# Designing a minibinder for a YbjN domain-containing protein

The target is a YbjN domain-containing protein from Hyphomonadaceae.

Target sequence: MKPVYAVAAMLTLAGAASAQATVQSVTLQDLERFATDAGHEVVAFGETTENSLRAETPNGVTYYMEGTACDDGACRGIIMSSRFQATDAVTLDKVNRANLERAAVSVWRLEESVGVSRYVILDGGMSEANIKINLDNFLAIVPGVVEYFFEQ

Starting binder: EEDEEIPASFFEGMMTEKGLIKTAEDAGLSPEPVKKPESFTSKEVLKILKVLKKYFKENKGYEF

All structures and binding effects here are a prediction model's plausible guesses, and none has been measured.

## Helix 2 and the binder's loops

Problem: The starting binder is the first template. What happens with S42→T and L52→D in its helix 2, plus F64→L at its C-terminus?

Solution: The predicted effect is strongly negative, so the template stays. Binder L52 rests on target V61 and P143, F64 meets target I133, and S42 only grazes target F150. The variant cannot be placed reliably. Putting charged aspartate against nonpolar residues is a likely cause, although no substitution is tested alone.

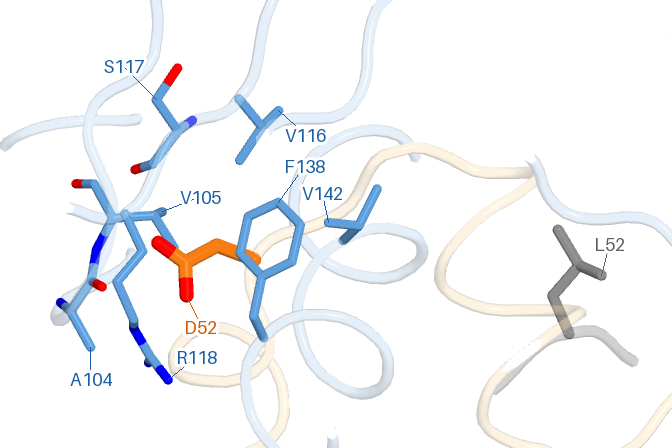
Binder L52→D, overlaid on the template's pose, with the old side chain gray, the new one orange and target residues including V116, F138 and V142 blue. Only one of the repeated predictions is pictured each time, with dashes for its possible hydrogen bonds; the text counts only contacts that most of the models share.

Problem: How does the binder fare with L52→F and the loop substitutions E12→D and Y62→T?

Solution: Computed binding goes down, and the variant is dropped. Binder F52 still meets target V61 and P143, and D12 stays peripheral. Position 62 exchanges target I133 and D136 for I141, so losing its broad ring may cost more than a small threonine recovers.

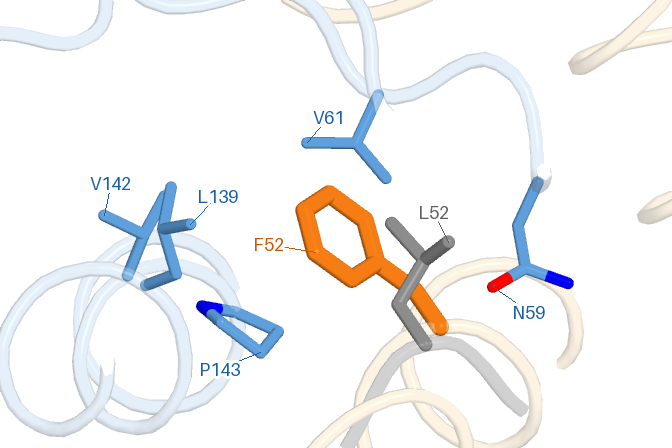
Binder L52→F beside target V61, L139, V142 and P143.

Problem: What follows from I6→Y in the binder's N-terminal loop, with V45→D and K53→L in helix 2?

Solution: This is expected to be a far weaker binder, and it is discarded. In the template, I6 and V45 lie against target F150, while K53 touches target P143 and forms a salt bridge with E147. No trustworthy pose emerges for the variant. A charge beside the aromatic ring and the loss of the ion pair could both contribute.

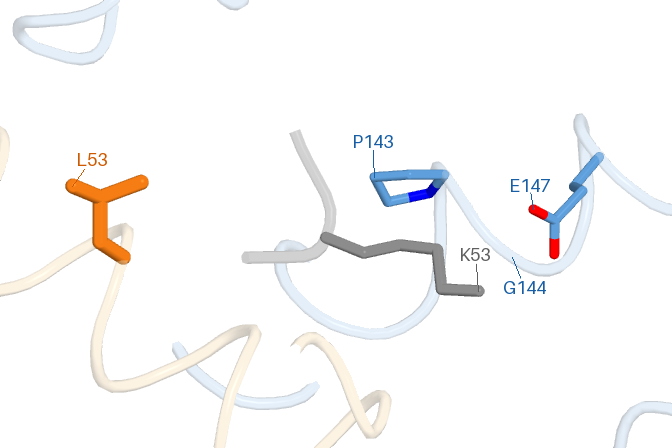
Binder K53→L, overlaid on the template's pose, near target P143, G144 and E147.

Problem: What about F10→V and M15→L in the binder's N-terminal loop, with Y55→S in helix 2?

Solution: They are predicted to impair binding severely and are not kept. Binder F10 contacts target F84, T87, V146 and F150, Y55 leans on target N59, and M15 hardly reaches the target. The variant's placement is uncertain, but shrinking two aromatic side chains plausibly removes too much contact surface.

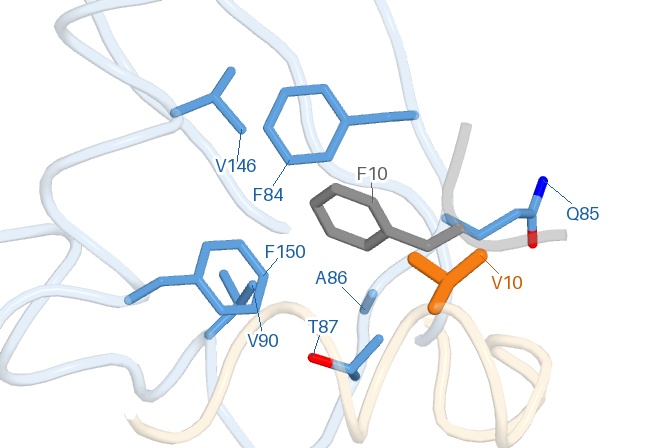
Binder F10→V, overlaid on the template's pose, among target F84, T87, V146 and F150.

## Around the C-terminal tail

Problem: How does the binder respond to E12→K in the loop, K60→T in helix 2 and F64→N in the tail?

Solution: Computed binding goes up, and this variant becomes the template. Binder T60 settles against target D136, which lysine only brushed, and position 64 moves from target I133 to I141. Binder S9 gains a hydrogen bond to target Q85, Y62 reaches target N137, and K12 remains peripheral. The tail may now fit this partly polar patch better, but the credit belongs to the set.

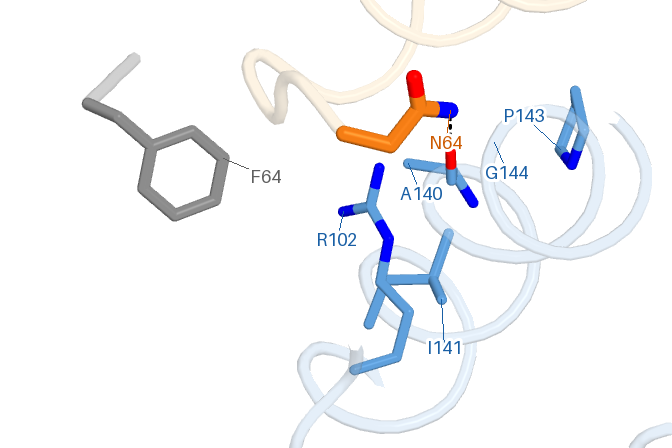
Binder F64→N, with the old binder overlaid on the new pose, near target R102, A140 and I141.

Problem: On this template, what do M15→F, T60→K and N64→Q do?

Solution: The combination is computed to be unfavorable and is set aside. Binder F15 gains contact with target V61, but K60 again only skims target D136, and Q64 lets go of target I141. Binder M14 also loses target V146. The longer side chains at 60 and 64 may be harder to seat.

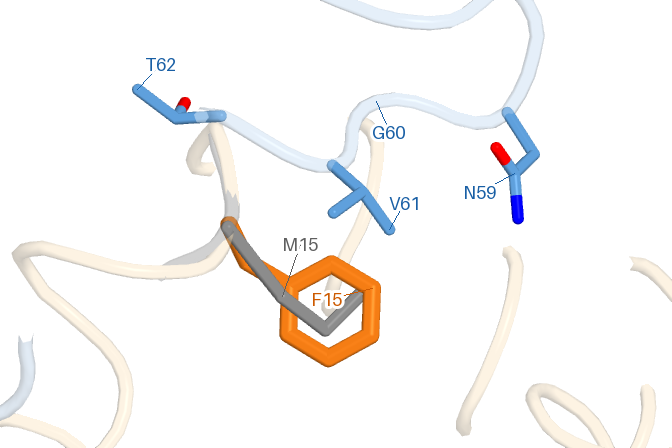
Binder M15→F beside target N59, G60, V61 and T62.

Problem: What is the effect of F56→H in the binder's helix 2, with K12→W and N64→V in its loops?

Solution: Computed binding drops sharply, leaving the template unchanged. Binder F56 spans target T57, V61, L139 and A140. Histidine keeps the last two and hydrogen-bonds to the backbone of target D136, but loses T57 and V61. Binder Y62 loses target D136, V64 touches target A140 and I141, and W12 has no lasting contact. A smaller, more polar ring probably suits the largely hydrophobic site at 56 poorly.

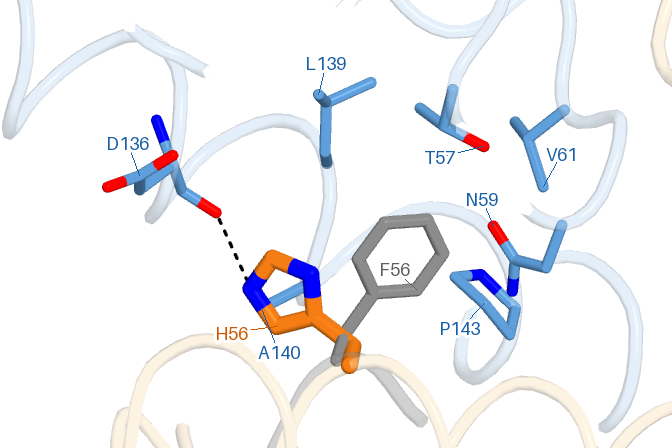
Binder F56→H among target T57, V61, D136, L139 and A140.

Problem: Do the binder substitutions I6→V, Y55→H and N64→Y help or hurt?

Solution: The predicted effect is negative, so none is kept. Binder V6 still meets target F150, and H55 still meets target N59. Y64 retains target I141, adds A140, and hydrogen-bonds to N137 and, through its own backbone, R102. These contacts do not explain the decline.

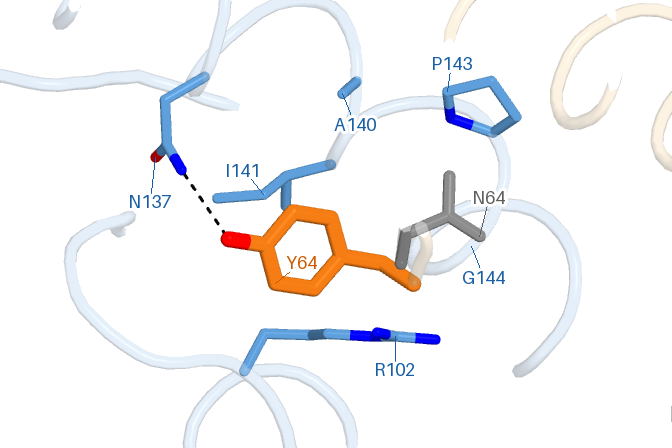
Binder N64→Y near target R102, N137, A140 and I141.

## The N-terminal loop and the interface margins

Problem: What comes of F10→M and M15→L in the binder's loop, with E25→K in helix 1?

Solution: They are predicted to improve binding, and all three enter the template. Binder M10 keeps target F84, T87 and F150 and the backbone hydrogen bond with Q85, though it gives up V146. Binder L15 now rests on target V61, S9 loses its bond to target Q85, and position 25 stays off the interface. Flexible, nonpolar methionine seems an adequate replacement for the ring, and leucine may add useful packing, but neither is isolated.

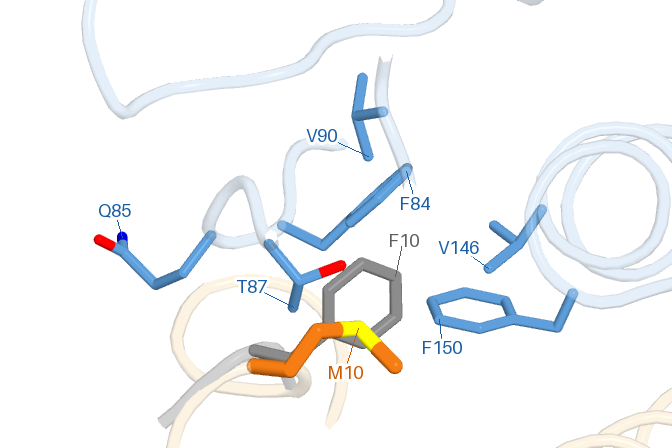
Binder F10→M among target F84, Q85, T87, V146 and F150.

Problem: How do E1→S and S39→T in the binder's loops, with K54→E in helix 2, affect this template?

Solution: Computed binding is essentially unchanged, and the template stays. None of the original residues holds a steady target contact. Binder S1 now brushes target Q152, and N64 gains a hydrogen bond to the backbone of target A140, without evident net benefit.

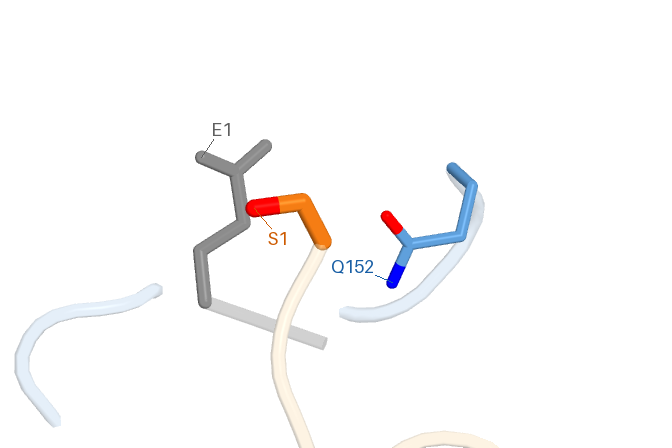
Binder E1→S near target Q152.

Problem: What if S39→T comes instead with I21→E and D26→N in the binder's helix 1?

Solution: The variant is expected to be a weaker binder and is dropped. None of these positions steadily touches the target before or after, so contacts offer no explanation. Replacing hydrophobic isoleucine with a charge might disturb the binder's own fold.

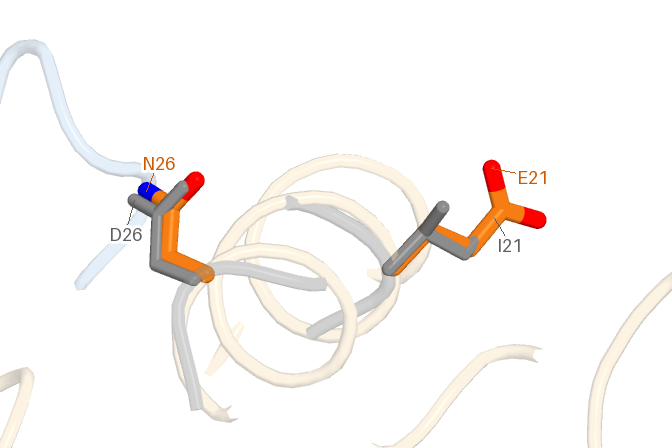
Binder I21→E and D26→N, with no target residue close enough to draw.

Problem: What happens when the binder's N-terminal loop takes I6→H, M10→H and M14→T?

Solution: The set is computed to be highly unfavorable and is rejected. Template I6 and M10 both touch target F150, and M14 lies against target F84, V142 and V146. The backbones of M10 and M14 also pair with the target's strands. The variant has no dependable pose. More polar side chains presumably undermine the hydrophobic packing that supports this pairing.

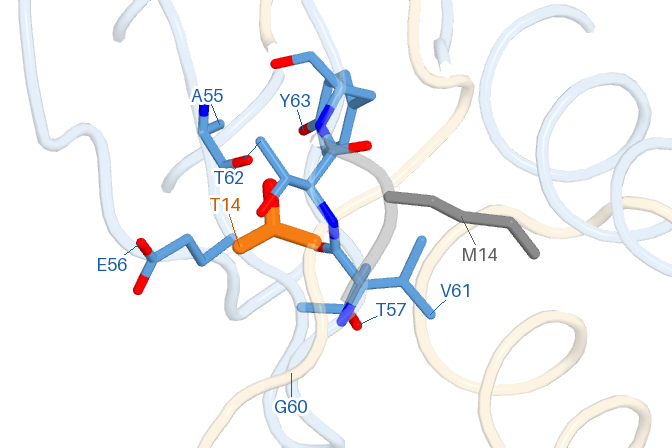
Binder M14→T, overlaid on the template's pose, near target E56, G60, V61 and T62.

## Along the target's helix

Problem: How does the binder fare with F56→Y in helix 2 and Y62→E and N64→R in the tail?

Solution: Predicted binding falls, and the template is retained. Binder Y56 keeps target L139 and A140 but loses T57, V61 and P143, perhaps because its hydroxyl fits poorly. E62 leaves target D136 and N137, possibly repelled by the aspartate. R64 lacks asparagine's backbone bond to target R102 and only skims N137 and I141, while binder T60 loses target D136.

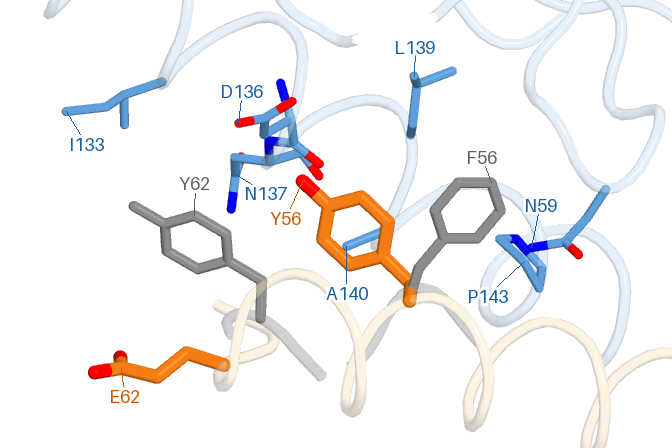
Binder F56→Y and Y62→E near target D136, N137, L139 and A140.

Problem: What results from M10→N in the binder's loop, with V45→I and L46→H in helix 2?

Solution: A much weaker binder is expected, so nothing carries forward. Binder N10 keeps target T87 and F150 but loses F84, as does binder M14. The backbone bond with target Q85 shifts to binder K12. I45 still touches target F150, whereas H46 loses it and keeps only E147 and E151. Polar residues at 10 and 46 probably cover the target's two phenylalanines less well.

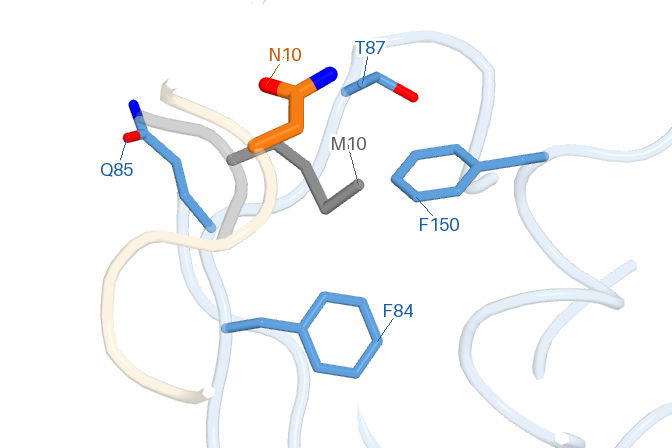
Binder M10→N beside target F84, Q85, T87 and F150.

Problem: What does the binder's reversion M10→F do alongside L46→K and Y62→K?

Solution: The predicted effect is large and negative, and the template stands. Binder F10 regains target V146. K46 touches target F150 and hydrogen-bonds to its backbone, but loses E147 and E151. K62 leaves target D136 and N137, and binder N64 loses target I141. Because earlier templates tolerate F10, the lysines are the likelier cause: nearby acidic residues do not guarantee salt bridges.

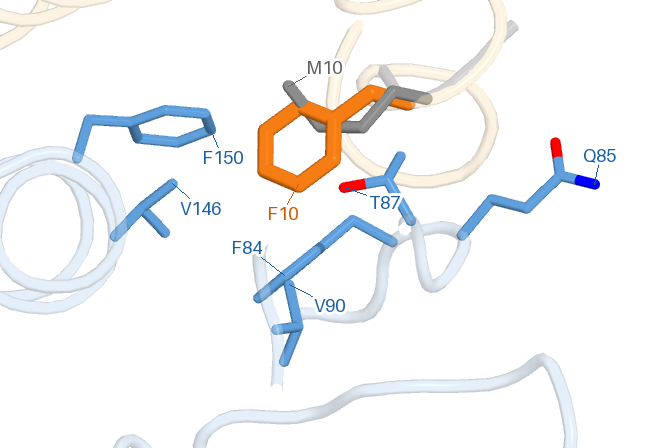
Binder M10→F among target F84, T87, V146 and F150.

Problem: What is the outcome of K12→Y in the binder's loop, with K53→R and T60→Y in helix 2?

Solution: Together they are predicted to impair binding and are not adopted. Binder R53 preserves the salt bridge with target E147, and Y60 keeps target D136 while adding a hydrogen bond to target H40. Position 12 loses its faint contacts, and binder N64 loses target I141. The bulkier residue at 60 might displace the tail, but the mixed gains and losses leave the cause unclear.

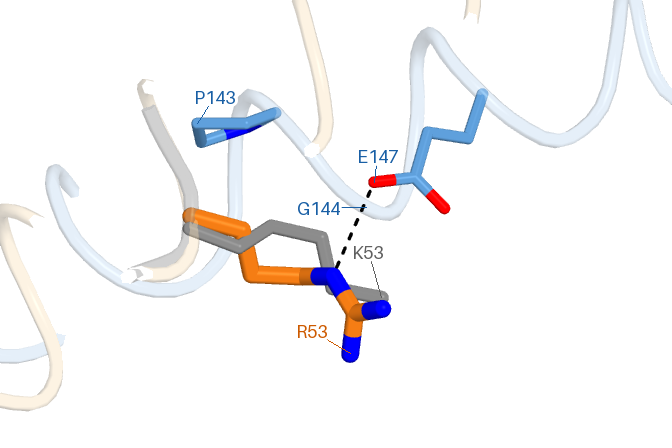
Binder K53→R near target P143, G144 and E147.

## The whole interface

The best design carries F10→M, E12→K, M15→L, E25→K, K60→T and F64→N. It is predicted to bind far better than the starting binder, with a confidently modelled interface.

Final binder: EEDEEIPASMFKGMLTEKGLIKTAKDAGLSPEPVKKPESFTSKEVLKILKVLKKYFKENTGYEN

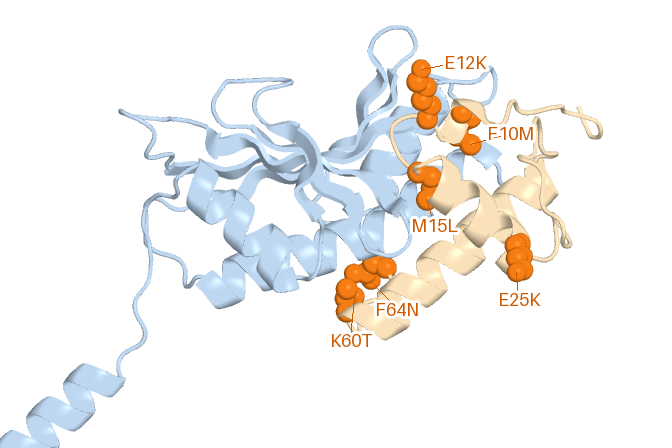
The final complex, with the target pale blue, the binder pale orange and side chains that differ from the start as orange spheres.

The predictions favor a binder loop whose backbone pairs with target G60, T62, R83 and Q85 through positions 10, 14 and 16. Nonpolar side chains accompany it: I6, M10 and M14 around target F84 and F150, and L15 against target V61.

In helix 2, they favor hydrophobic V45, L46, L49 and L52 along the target surface from P143 to F150, and a positive charge at 53 opposite target E147. Phenylalanine at 56 bridges the target's strand and helix residues. Near target D136, N137 and I141, the preferred binder combination is compact T60, aromatic Y62 and small, polar N64.

Because the substitutions come in groups, rules for single positions remain inferences. The predictions argue against charged or polar replacements at the hydrophobic positions, against removing the ring at 62, and against trading nonpolar packing for an extra hydrogen bond.